Editing a minibinder against a DUF4440 domain-containing protein from Actinomycetota

Target sequence, possibly one domain of the protein: MDATAGIHEGNEKFKRAVREADSATPPSLYTRDGKILPPNADAVSGSDSIADFWESFFELGITEARPVTQEVIPMGEYALEVGEFSVFSKDDLVDRGKIMVLWKKEDGVWKMHRDTWNSSVPLPEP

Starting binder: MKTEEKEIIEEIKELLKKYPHIVYAQIFRRIFVNFSSSGKLNSEEVLKELLERFEKVLERYEKIFQ

Modelled complex:
């Protein structure tokens, strides 16, 4: 499967996991030594920590994520995805921003190796 | 707005001041402000649910990262 198709398939699985509040599946979408590189937190690695990271977002009320791939640069067993994201709590847009994700083909499956993003929206005063 | 609702709102704001920078607090702040801007903070049930969600996430955060 080429990188663009593999990235699309992986993003669709992630979108479904968010919609279902399924924190058990997301770790399998990352490579064995994959990392989440979130804003304003230390890097997250390991299946249990990756599951806990996304479970916390679901518990806060995030019910939908919409990654939009704008660019895929294939480099053999790696591919760089650049794009945008938006996240929702029910019908309310909570945040939007940019993603840059390094994908790696692992055991024939394209998986997230380094997952990074940052908001395009200033943090509001409470 | 009822007194109970005002008290829950202030409790939420105090938690946001205590945890100003962690990623979960920042996402929660965005959710809270959306509810405020759309007039959804007029229900004690909604406010209690928001507070409970945030408290659970903060407990997990402290347990995992302490």
């Amino acid at each position: 499967m080429d990188a663009t198709a593999g990235i699309h398939e992986g993003n669709e699985k992630f979108k479904r996991a968010v919609r279902e509040a399924d924190s058990a599946t997301p770790p399998s979408l990352y490579t064995r030594d994959g990392k989440i590189l979130p804003p304003n937190a230390d890097a997250v690695s390991g299946s249990d920590s990756i599951a806990d990271f996304w479970e916390s977002f679901f518990e806060l009320g995030i019910t939908e994520a919409r990654p939009v791939t704008q660019e895929v640069i294939p480099m053999g067993e790696y591919a760089l995805e650049v794009g945008e994201f938006s996240v929702f709590s029910k019908d309310d847009l909570v945040d939007r921003g940019k993603i840059m994700v390094l994908w790696k083909k692992e055991d024939g499956v394209w998986k997230m190796h380094r997952d990074t993003w940052n908001s395009s929206v200033p943090l509001p005063e409470p | 707005m009822k007194t109970e609702e005002k008290e829950i709102i202030e409790e939420i704001k105090e938690l946001l001041k205590k945890y100003p920078h962690i990623v979960y607090a920042q996402i929660f702040r965005r959710i809270f402000v959306n509810f405020s801007s759309s007039g959804k903070l007029n229900s004690e049930e909604v406010l209690k649910e928001l507070l409970e969600r945030f408290e659970k996430v903060l407990e997990r955060y402290e347990k995992i990262f302490q």

Every structure and change in binding described here comes from computer prediction, with nothing measured in a lab.

Quick sanity check on Y24Q with S38K: gain, loss, or wash? In the binder's second helix, Y24 rests against target F53, S56, F57 and L60, while S38 has no lasting contact.

Prediction: A large loss. The variant cannot be placed reliably on the target. Losing an aromatic ring from a hydrophobic patch is a plausible cause, but this pair does not separate the edits.

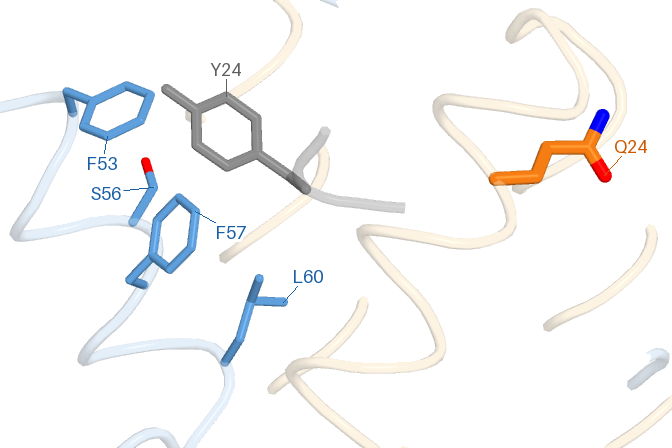
Y24Q overlaid on the earlier pose near target F53, S56, F57 and L60, with the old side chain gray, the new one orange and target residues blue. These views use one predicted model apiece and draw its polar contacts as dashes; the description keeps to bonds found in a majority of the models.

Hypothetically, would Y24Q alone make this binder worse or better? It replaces the tyrosine on that same target patch.

Prediction: Much worse, again with no dependable binding position. This edit is enough by itself, probably because a smaller, polar glutamine cannot cover the phenylalanines and leucine as the ring does.

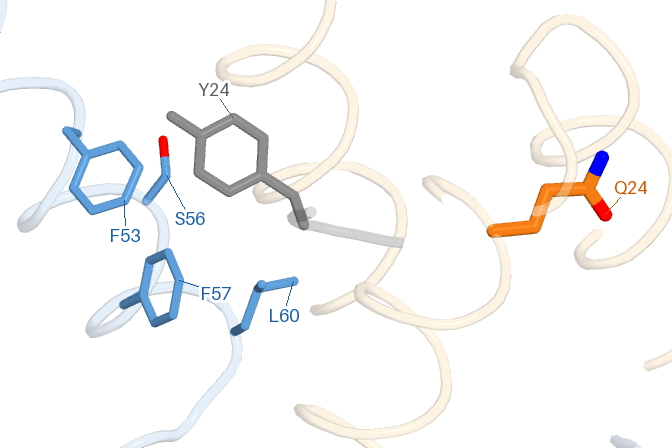
Y24Q overlaid on the earlier pose beside target F53, S56, F57 and L60.

Can a variant with Y24Q and R29L out-bind the running best, still the starting design? Besides the tyrosine, it changes a second-helix arginine lying along the target's tail at L123, P124 and P126.

Prediction: No, it falls far short, and its placement is uncertain. Y24Q alone does as much, so this says little about R29L.

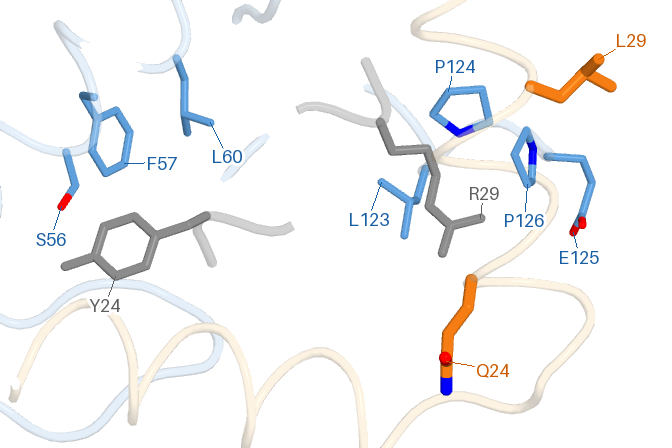
Y24Q and R29L overlaid on the earlier pose, with target F57, L60 and L123 through P126.

Please excuse the basic question, but what do R29L and R60I do to affinity? Binder R29 lines the target's tail, and R60, in the third helix, touches target D52 and hydrogen-bonds to S56.

Prediction: They reduce it sharply. L29 reaches only P124, and I60 touches D52 and S56 without the hydrogen bond. Binder R30 also loses some contact with target D95, L123 and P124. Either substitution could be responsible.

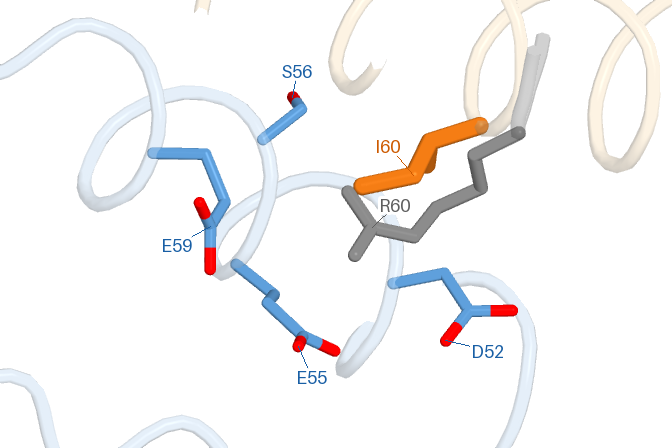
R60I beside target D52, E55, S56 and E59.

If the binder carried K56R, would its binding get stronger? This third-helix lysine only grazes target E59.

Prediction: No, it would stay about the same. The arginine settles against E59 and forms a salt bridge, but an exposed charge pair may gain little over contact with water. The edit is not kept.

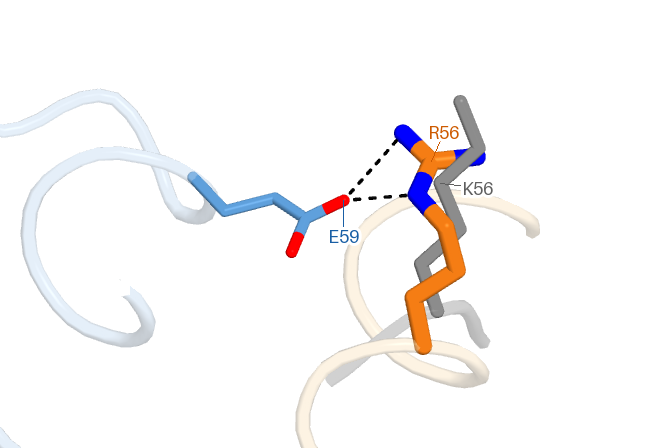
K56R next to target E59.

Would ordering I27T give me a better binder than I have now? I27, in the second helix, sits against target F57, L60 and I62.

Prediction: Yes, a better binder, and it becomes the running best. Threonine keeps the same neighbours. Binder V23 gains a backbone hydrogen bond with target N40 and binder I31 reaches target G61, although binder N34 loses its hydrogen bond to the target L93 backbone. The smaller branched side chain may let the helix seat more comfortably.

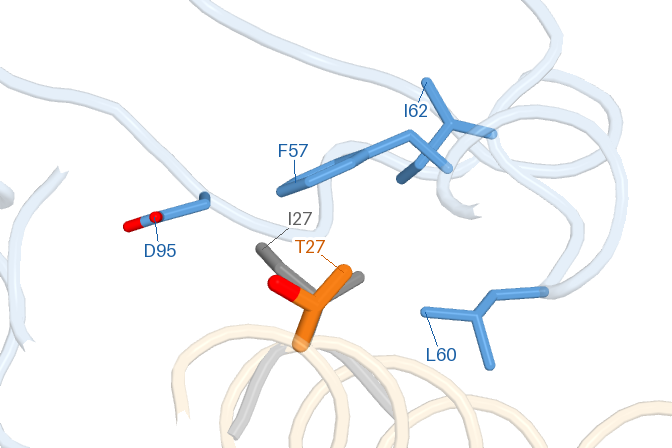
I27T among target F57, L60, I62 and D95.

Quick sanity check on F28W with S38H: gain, loss, or wash? On the running best's second helix, F28 leans on target L60 and S38 just brushes target D92.

Prediction: A large loss. The new residues make much the same contacts, but binder V23 pulls away from target P39 and N40, despite new hydrogen bonds elsewhere. Added bulk may shift the helix, though neither edit can be singled out.

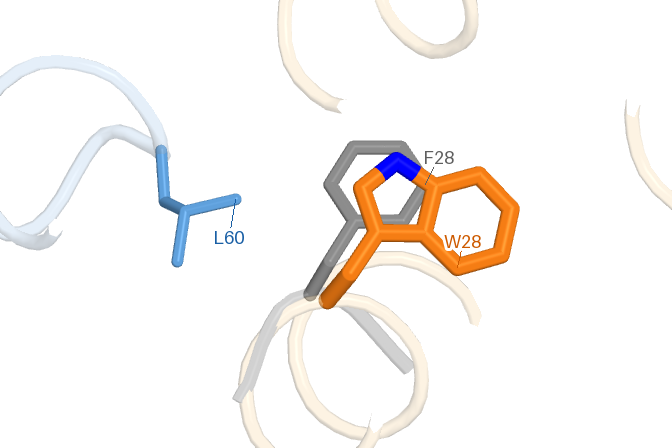
F28W against target L60.

Hypothetically, would R29L alone make binding worse or better? The arginine still runs along target L123, P124 and P126.

Prediction: Much worse. Leucine keeps the prolines but misses L123. Binder V33 lets go of target P126, and binder I31 of target G61 and S89. Arginine's long, charged side chain may hold the tail in a way leucine cannot.

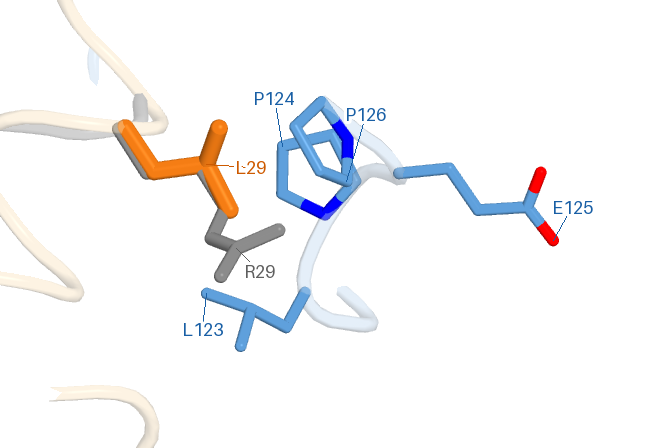
R29L beside target L123, P124, E125 and P126.

Can a variant with S38K and K56R out-bind the running best? Binder S38 is at the fringe of target D92, and in this design binder K56 already forms a salt bridge with target E59.

Prediction: Yes, it can, and both edits join I27T in the running best. K38 adds a salt bridge to D92, while R56 preserves the one to E59. The new charge pair is an appealing explanation, since K56R made no difference earlier, but that test lacked I27T and the credit stays with the pair.

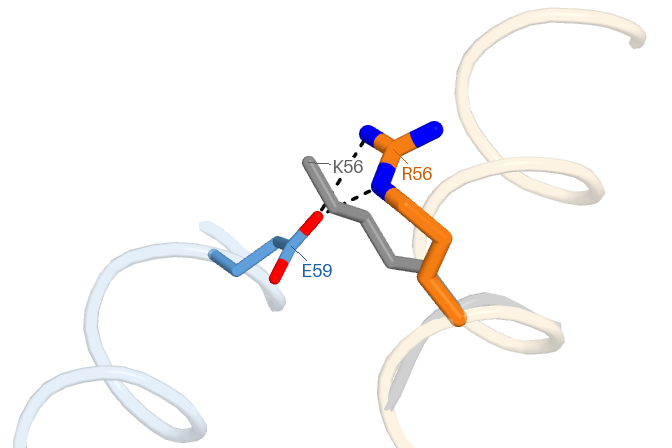
K56R facing target E59.

What does R60I do to affinity? Binder R60 now touches target D52, hydrogen-bonds to S56 and forms a salt bridge with E59.

Prediction: It reduces it sharply, leaving no trustworthy arrangement of the complex. Isoleucine offers neither charge nor a side-chain hydrogen bond, which this acidic face of the target helix seems to need.

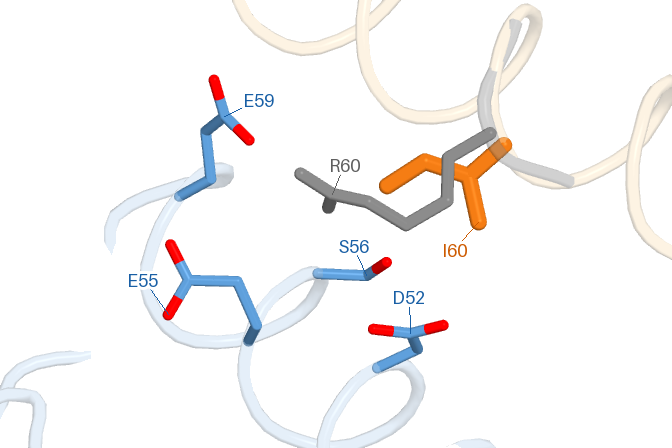
R60I overlaid on the earlier pose near target D52, E55, S56 and E59.

If the binder carried N34I, would its binding get stronger? This second-helix asparagine lies against target D92 and V94.

Prediction: No, it would weaken instead. Isoleucine touches the same residues, but binder I31 loses target G61, I62 and S89. A branched, nonpolar side chain may sit awkwardly by the aspartate and disturb the neighbouring helical turn.

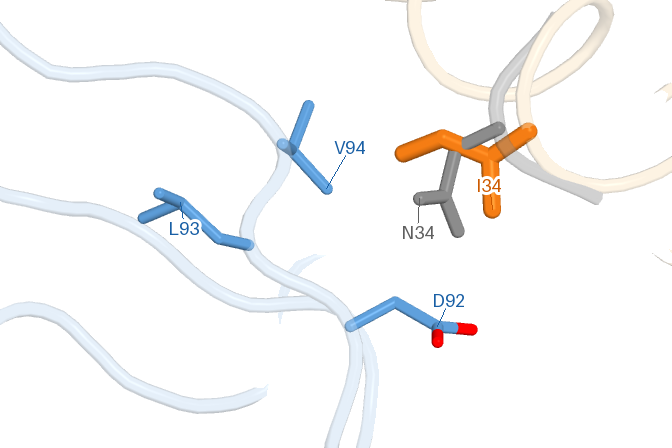
N34I beside target D92, L93 and V94.

Would ordering H21N with Y24Q give me a better binder? H21, in a binder loop, skims target N40, and Y24 covers target F53, S56, F57 and L60.

Prediction: No, a worse binder. N21 is just as marginal at N40, while Q24 retains only F57. Binder V23 also loses its backbone bond to N40. The reduced cover of the hydrophobic patch fits the earlier Y24Q variants.

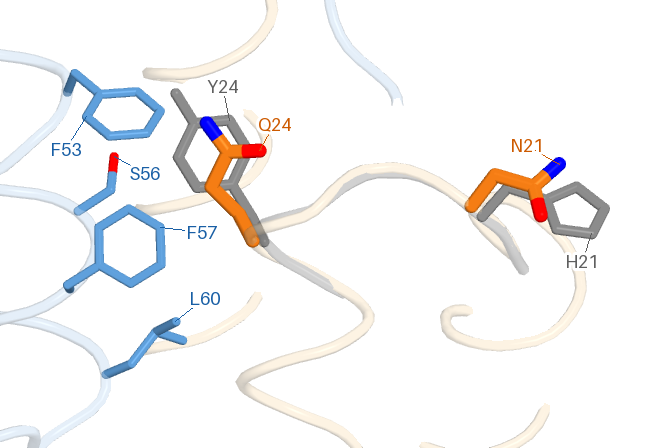
Y24Q and H21N, with target F53, S56, F57 and L60.

Quick sanity check on Y24Q alone in the present running best: gain, loss, or wash? The tyrosine still spans target F53, S56, F57 and L60.

Prediction: A large loss, with no reliable placement. The edits carried forward do not appear to make the ring dispensable. The contacts do not explain why the drop is milder with H21N present.

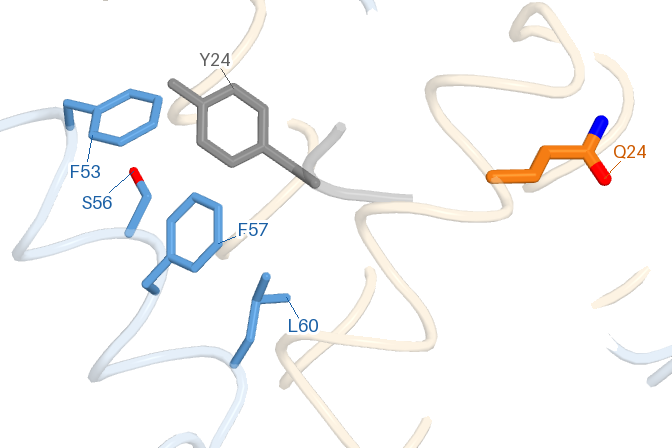
Y24Q overlaid on the earlier pose at target F53, S56, F57 and L60.

Hypothetically, would R53E make binding worse or better? This third-helix arginine rests on target E59 and hydrogen-bonds to its backbone.

Prediction: Much worse, and the binder finds no convincing position. Glutamate cannot donate that hydrogen bond and probably repels E59.

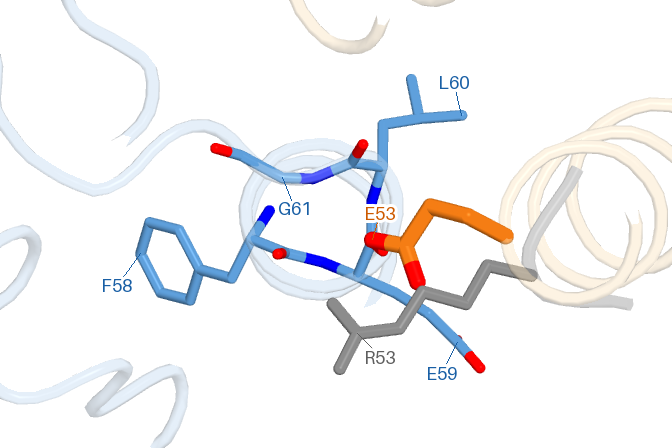
R53E overlaid on the earlier pose near target F58, E59, L60 and G61.

Can a variant with Q26I and R29L out-bind the running best? Both second-helix residues touch target L123, and R29 extends to P124 and P126.

Prediction: No, it falls far short. I26 contacts target N40 and L123, but L29 keeps only P124, and binder R30 slips off L123. The tail seems less well held, though each edit's share is unclear.

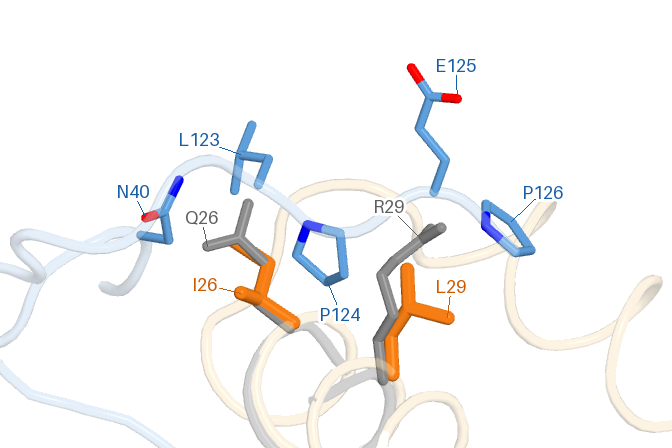
Q26I and R29L with target N40 and L123 through P126.

What does R29L alone do to affinity at this stage? The arginine's partners remain target L123, P124 and P126.

Prediction: It reduces it. Leucine keeps all those partners this time, so direct contacts do not explain the drop. Binder V33 again loses target P126, and binder V23 loses target F57, suggesting that arginine helps set how the helix and tail meet.

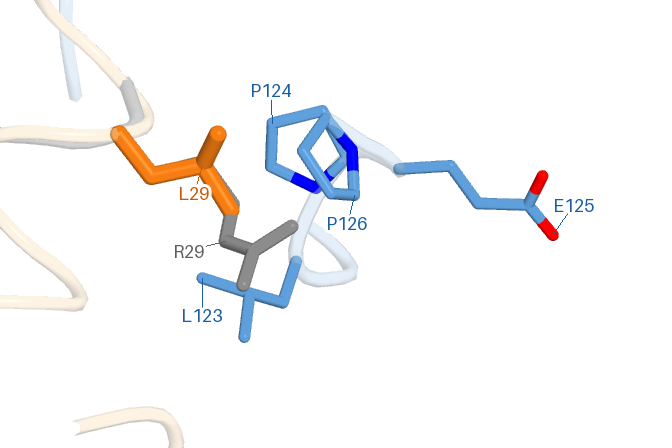
R29L alongside target L123, P124, E125 and P126.

If the running best carried R29L and R60I, would its binding get stronger? Binder R29 follows the target's tail, and R60 engages target D52, S56 and E59.

Prediction: No, it would weaken greatly, with no credible docked position. Each edit is unfavorable alone in this design, and together they likely loosen separate parts of the interface.

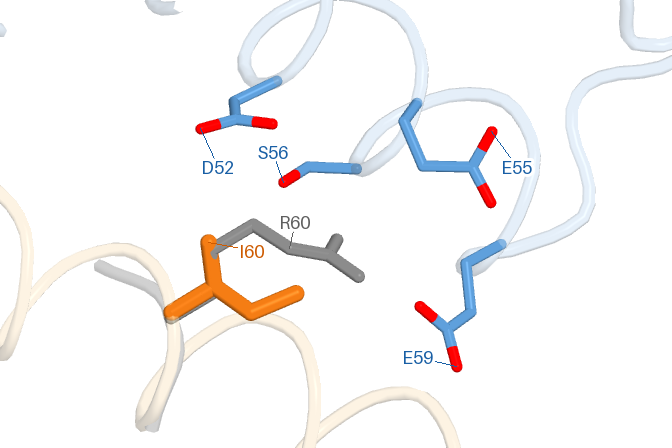
R60I overlaid on the earlier pose beside target D52, E55, S56 and E59.

Would ordering E52D with K63R give me a better binder? Neither of these third-helix residues makes lasting contact with the target.

Prediction: No, an equivalent binder. The replacements also stay clear of the target, although binder R53 loses its hydrogen bond to the target E59 backbone. Swaps that preserve charge away from the interface probably matter little. Neither is kept.

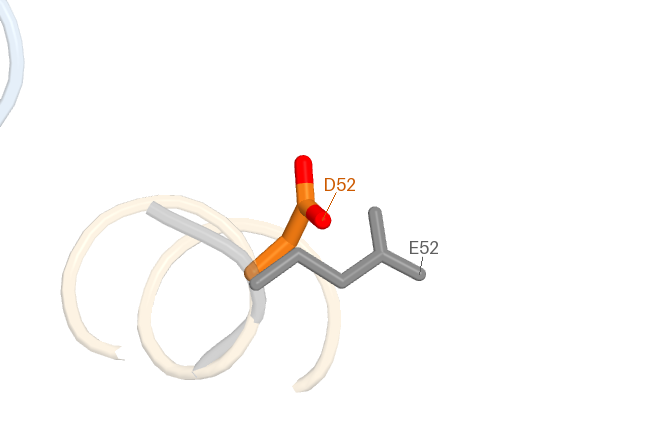
E52D on the binder, with no target residue near enough to draw.

The best design overall carries I27T, S38K and K56R. It has a confidently modelled interface and is predicted to bind far better than the start.

Final binder: MKTEEKEIIEEIKELLKKYPHIVYAQTFRRIFVNFSSKGKLNSEEVLKELLERFERVLERYEKIFQ

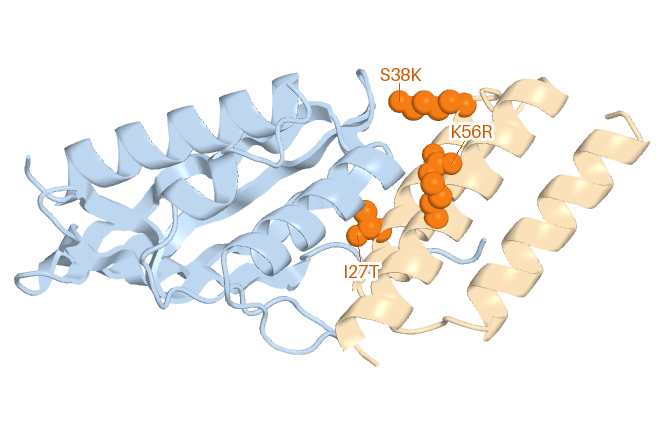
The final complex, with the target pale blue, the binder pale orange and side chains that differ from the start as orange spheres.

So what does this target want from a binder?

The predictions favor a second helix that covers the target's hydrophobic patch around F53, F57, L60 and I62. That means aromatic Y24, a smaller threonine at binder position 27, and nonpolar support from V23, F28 and I31. They also favor the long arginine at binder position 29 along the target's tail, and polar N34 beside target D92. Binder R30 forms a salt bridge with target D95 and hydrogen-bonds to S119 and the tail's backbone, although no variant tests it.

Around that core, the predictions favor positive charge facing the target's acidic residues: binder R53, R56 and R60 near target E59, and binder K38 and K40 near target D92. The support is strongest for R53 and R60, while K38 and R56 improve the design only as a tested pair. The changes to avoid are glutamine at binder position 24, leucine at 29, isoleucine at 34 or 60, glutamate at 53, and the bulkier combination of F28W and S38H.